The starting design is a 64-residue minibinder that lays two helices against a DNA-binding response regulator from Macrococcus. All structures and binding effects described here are inferred by computation, not measured.

Target sequence: MPSILIVEDELEIAELIKFILVREGFGKVDIASTFAQAKLMISTHYDTYLLDINLGDGSGYDLGNEIREMTDAPILYVSANTQDRDKIKGFQNGADDYITKPFNPMELAVRVKVNVERYMKSGKKEKALYSFDERNAELTVRDKKYLLSGKQYLLMQYLYEHQDEICTKEQIYEAVWENQFVDDNTVMVHIRKLREKLEVEPSKPKLLLTSRGIGYILKSGEDK

Starting binder: SLGPDELEAQLNREYADWRVRFDDQAANQGRLSPAIVAARWQELIPIFVSIMKRMRELAERRAQ

Co-folded model of the target and the binder:
Amino acid sequence: MPSILIVEDELEIAELIKFILVREGFGKVDIASTFAQAKLMISTHYDTYLLDINLGDGSGYDLGNEIREMTDAPILYVSANTQDRDKIKGFQNGADDYITKPFNPMELAVRVKVNVERYMKSGKKEKALYSFDERNAELTVRDKKYLLSGKQYLLMQYLYEHQDEICTKEQIYEAVWENQFVDDNTVMVHIRKLREKLEVEPSKPKLLLTSRGIGYILKSGEDK
Amino acid sequence: SLGPDELEAQLNREYADWRVRFDDQAANQGRLSPAIVAARWQELIPIFVSIMKRMRELAERRAQ
């Protein structure tokens, strides 16, 4: 169940929000009533943050900047007026959503849930062990990025378009070398170079496998 | 003025009444105009705040 930190100096308002969110299935709902308290609490991860812009001892904007440095989890701001909302829209860290006081409790609940669910599906889609942006020729393996070019790009593109399918050496020669004669060593060199990027241990591949005597298969980076 | 136990009983009755109104509003606001929905929440939220504030004050008195 998702967790949320509410930063709101009007304690009874924070308690109402907590009441609503617990009803909506949040498993951990914590309240910080001051900027100082919130700074201590953000050392713990939350799946979303609901921040009042104006705190007695600090700014919700500044707190949001600190949170964004640590996580991409949704940040929703609560503001008393449109002037504060426009200021949020101008910030480089960007708010995921905002809520204007006086708020509709059911609308607040919907906005929080939608943002958390979107984040949980996209940001916590089981991290693909790799992803490949064909348009930009960019291979991402965990947090390292590689720009592919030439035969490396064409080979990765072909394997990726046929992921989870065996690609025969003849198919690879046709697609990448346009039926030009190449020996097995040429393909092997390029496969090894891809493994150096894709695999934790290139000599014991888990993603780019050899089908002995036939060809190669690139496994999907998704969970099994 | 009411003693602590009597005040607690009154606040619990106020909360029960508020809870019925809250649940009704939450379940049925989709059938109402935005203006009516806003007005009803502007009525209900301060009632909750008042109840919770007075409950906290009562708890502080009893701890002394």

On the binder's first helix, W18, R19 and F22 gather around target F19, D23 forms a salt bridge with target R23, and A26 and Q29 rest against target M106. The second helix runs from W41, beside target N104 and P105, across target L16 to R56, beside target L11 and E12. This design is the first running best.

Round 1 tries F22->G + R56->Y, which the calculation strongly disfavors. Glycine removes the ring lying against target F19, while tyrosine cannot keep the arginine's salt bridge to target E12. Either loss could matter, but the variant has no reliable pose to inspect.

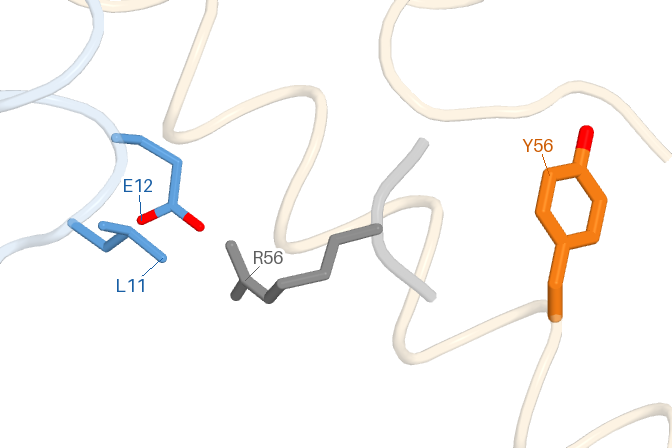
R56->Y on the earlier pose near target L11 and E12, with the old side chain gray, the new one orange and target residues blue. Throughout, dashed lines are the polar contacts of just the one model drawn; some don't hold up in repeat predictions, and the text doesn't count them.

In round 2, F48->M + K53->Y is also heavily disfavored. Binder F48 normally covers target E15 and L16, and K53 leans on target E12. The new contacts are uncertain, but methionine may cover that surface poorly, and tyrosine removes a positive charge beside an acid.

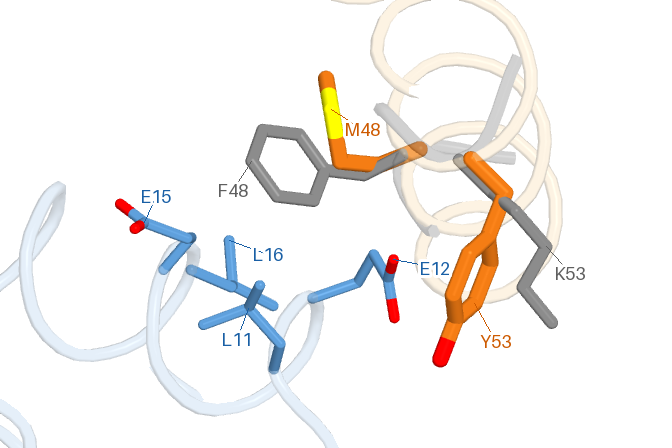
F48->M + K53->Y on the earlier pose, with target L11, E12, E15 and L16.

Round 3 brings D23->A + F48->K, and the calculation disfavors it by a wide margin. Alanine cannot bridge to target R23, and lysine would put a charge against the hydrophobic target L16. No dependable pose emerges.

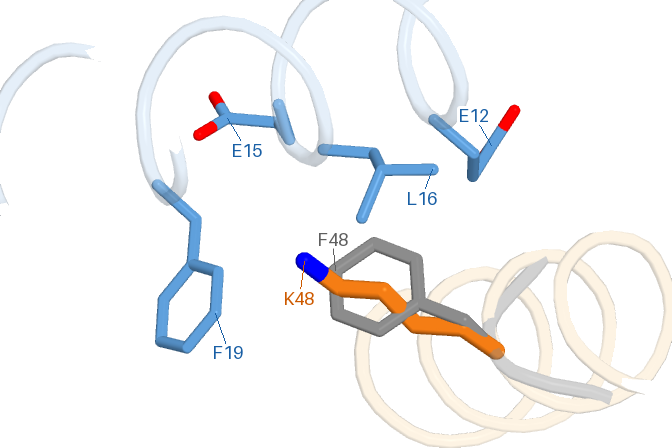
F48->K on the earlier pose, with target E12, E15, L16 and F19.

W41->L + M52->S, in round 4, is sharply disfavored. The tryptophan hydrogen-bonds to target N104 and lies against P105; leucine's side chain is smaller and cannot hydrogen-bond. Serine has less reach than methionine toward target E12. How this variant sits is unresolved.

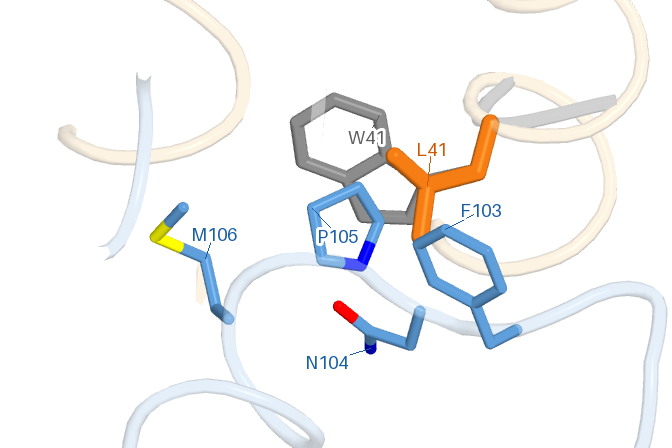
W41->L on the earlier pose, beside target F103 through M106.

Round 5 pairs I45->R + F48->N and is strongly disfavored. Both original side chains touch target L16, and I45 also meets target P105. Polar replacements probably suit this greasy patch badly, though the binder cannot be placed with confidence.

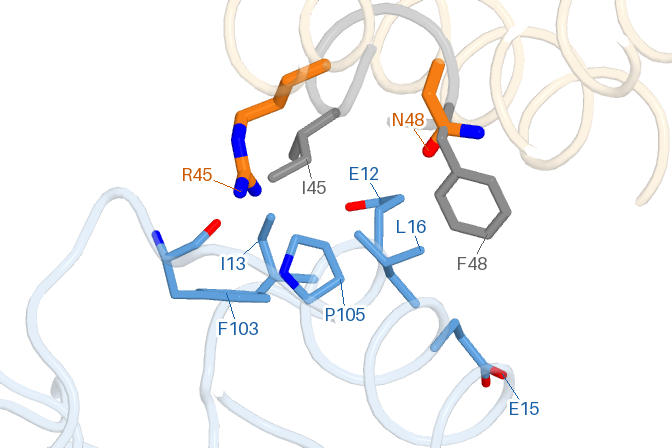
I45->R + F48->N on the earlier pose, with target residues including E15, L16 and P105.

Round 6 makes W41->F + Q42->H, again greatly disfavored. Phenylalanine stays aromatic but lacks the ring NH to bond with target N104, and histidine alters the side chain resting on target P102. The pose is uncertain, and neither swap can be blamed alone.

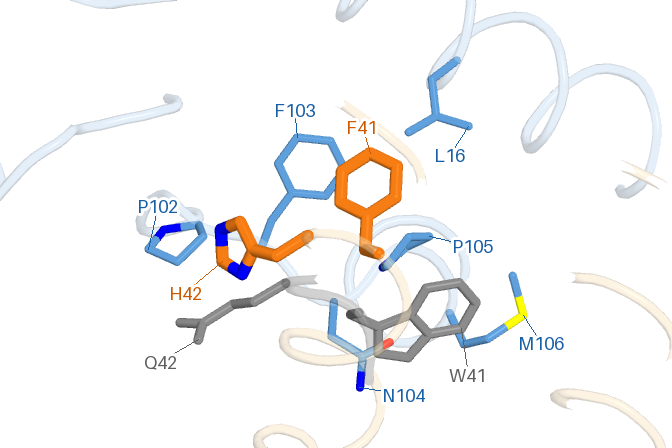
W41->F + Q42->H on the earlier pose, with target L16 and P102 through M106.

In round 7, Y15->F + Q29->E is disfavored, though less severely. Binder Y15, which only grazes target F19, loses its hydroxyl, and the glutamine against target M106 becomes an acid. A charge beside methionine may be unwelcome, but no trustworthy pose shows this.

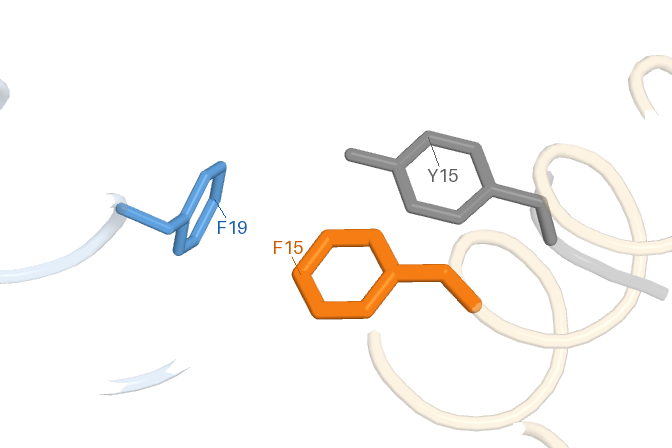
Y15->F on the earlier pose, near target F19.

Round 8 tests Q25->T + M52->G, which the calculation heavily disfavors. Binder Q25 has no lasting target contact, whereas M52 lies against target E12. Glycine removes that side chain and can loosen a helix, but the variant's placement is unclear, and so is the cause.

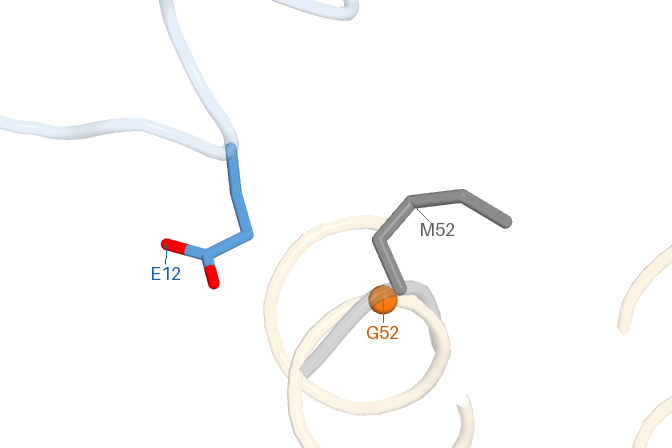
M52->G on the earlier pose, near target E12.

Round 9 is the single swap R31->K, and the calculation favors it. Neither side chain, at the end of the first helix, steadily touches the target. Elsewhere, binder V49 loses contact with target I13, which does not explain the gain. K31 is carried into the new running best.

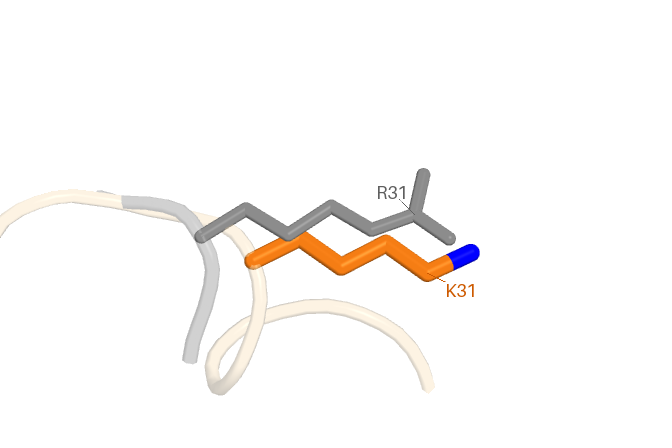
R31->K, with no target residue near enough to draw.

D23->E + Q25->T, in round 10, is favored over that design. Glutamate keeps the salt bridge to target R23 and now also nestles against it, plausibly thanks to its extra methylene. Binder position 25 still makes no steady contact. The credit cannot be divided, and both swaps join the running best.

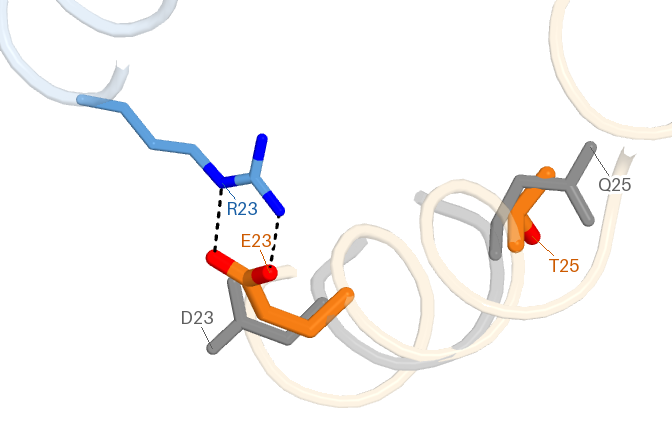
D23->E + Q25->T, with target R23.

Round 11 tries K53->R + R56->F and is strongly disfavored. Both original residues contact target E12, and R56 also touches target L11. No reliable pose results, but as in round 1, an aromatic ring at position 56 cannot supply the salt bridge, a likely cost.

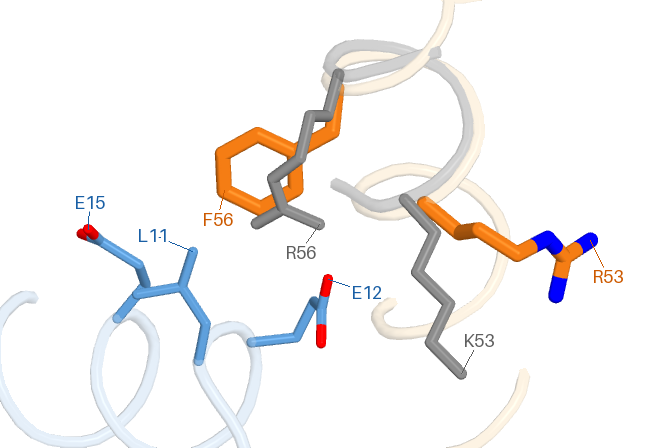
K53->R + R56->F on the earlier pose, with target L11, E12 and E15.

In round 12, R19->D + E23->R is disfavored by a large margin. Where binder R19 lay against target F19, aspartate only brushes target F19 and R23. The binder's new arginine faces target R23, turning a salt bridge into probable repulsion. Binder F22, which in the running best also reaches target P105 and M106, loses both, although binder W41 picks up M106.

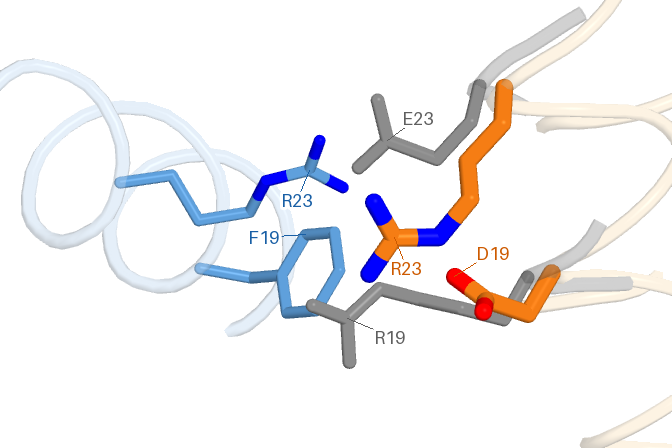
R19->D + E23->R, with target F19 and R23.

Round 13, L32->Y + R40->K, leaves the calculation essentially indifferent. These binder positions, in the connecting loop and second helix, make no steady target contact before or after, which fits the outcome. Neither swap is kept.

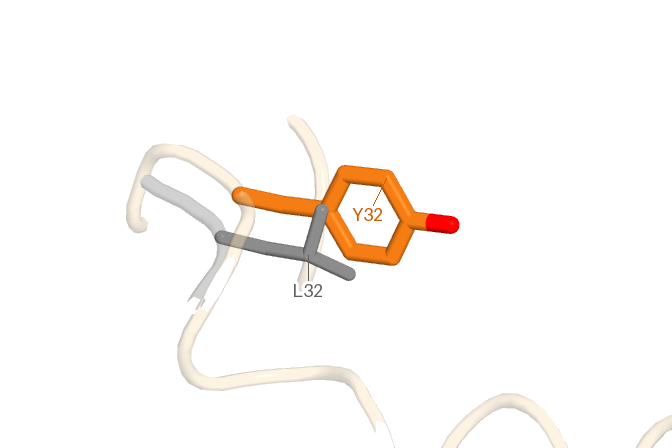
L32->Y, with no target residue near enough to draw.

Round 14 introduces F22->V + F48->V, which is heavily disfavored. Binder F22 spans target F19, R23, P105 and M106, but valine reaches only M106. Binder V48 keeps target L16 and trades E15 for F19, and the binder sits differently. Small hydrophobic side chains seem unable to stand in for this pair of rings.

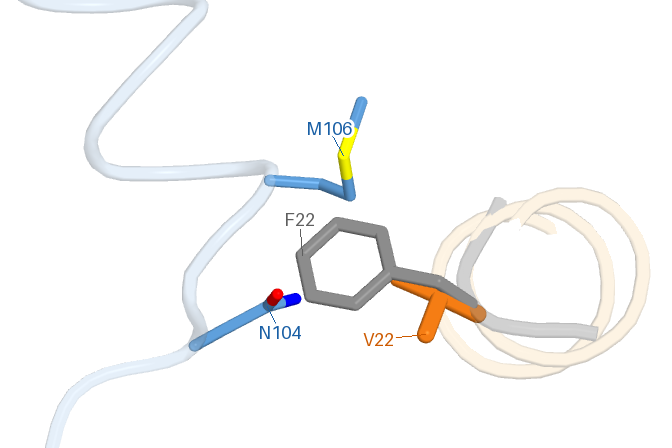
F22->V with the old binder laid onto the new pose, near target N104 and M106.

In round 15, M52->G + M55->R is favored by the calculation and becomes the running best. Glycine only skims target E12, where methionine rested, and binder position 55 has no steady contact either way, so the contacts do not explain the gain. G52 and T25 were heavily disfavored together in round 8. Here they are accompanied by K31, E23 and R55, suggesting that their effect depends on the surrounding sequence.

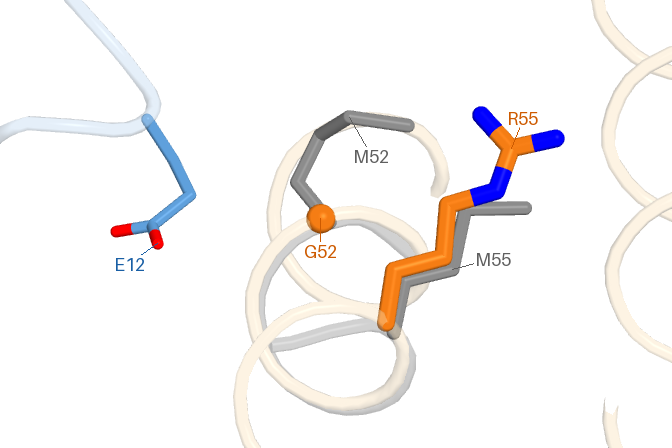
M52->G + M55->R, with target E12.

The overall best design carries D23->E + Q25->T + R31->K + M52->G + M55->R. The calculation strongly favors it over the start and predicts its interface with confidence.

Final binder: SLGPDELEAQLNREYADWRVRFEDTAANQGKLSPAIVAARWQELIPIFVSIGKRRRELAERRAQ

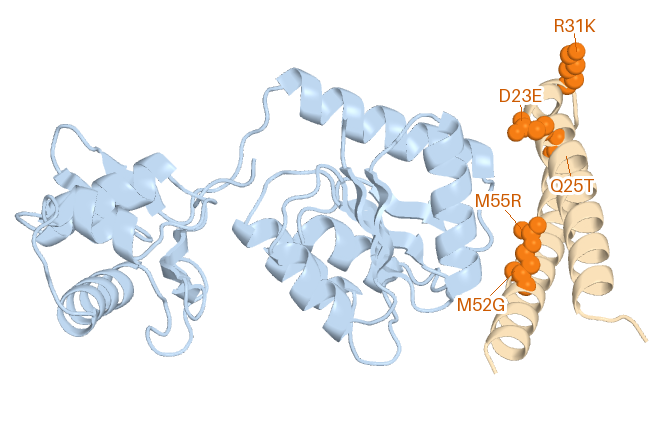
The final complex, with the target pale blue, the binder pale orange and side chains that differ from the start as orange spheres.

Against this target, the predictions favor large hydrophobic side chains over target L16, F19, P105 and M106. Binder W18, F22, I45 and F48 provide that cover, with W41 adding a hydrogen bond to target N104. Around them, binder R19 rests on target F19, and A26 and Q29 on target M106. At the edges, the predictions favor complementary charge: an acid at binder position 23, glutamate in the best design, for target R23, and binder K53 and R56 alongside V49 for target E12.

The changes to avoid, all inferred from paired swaps, are shrinking the aromatic residues, making the hydrophobic center polar, facing target R23 with a positive charge, and replacing binder R56 with an aromatic ring. Binder position 52 can do without a side chain in at least one setting, and positions with no steady target contact, such as 31, can still improve predicted binding.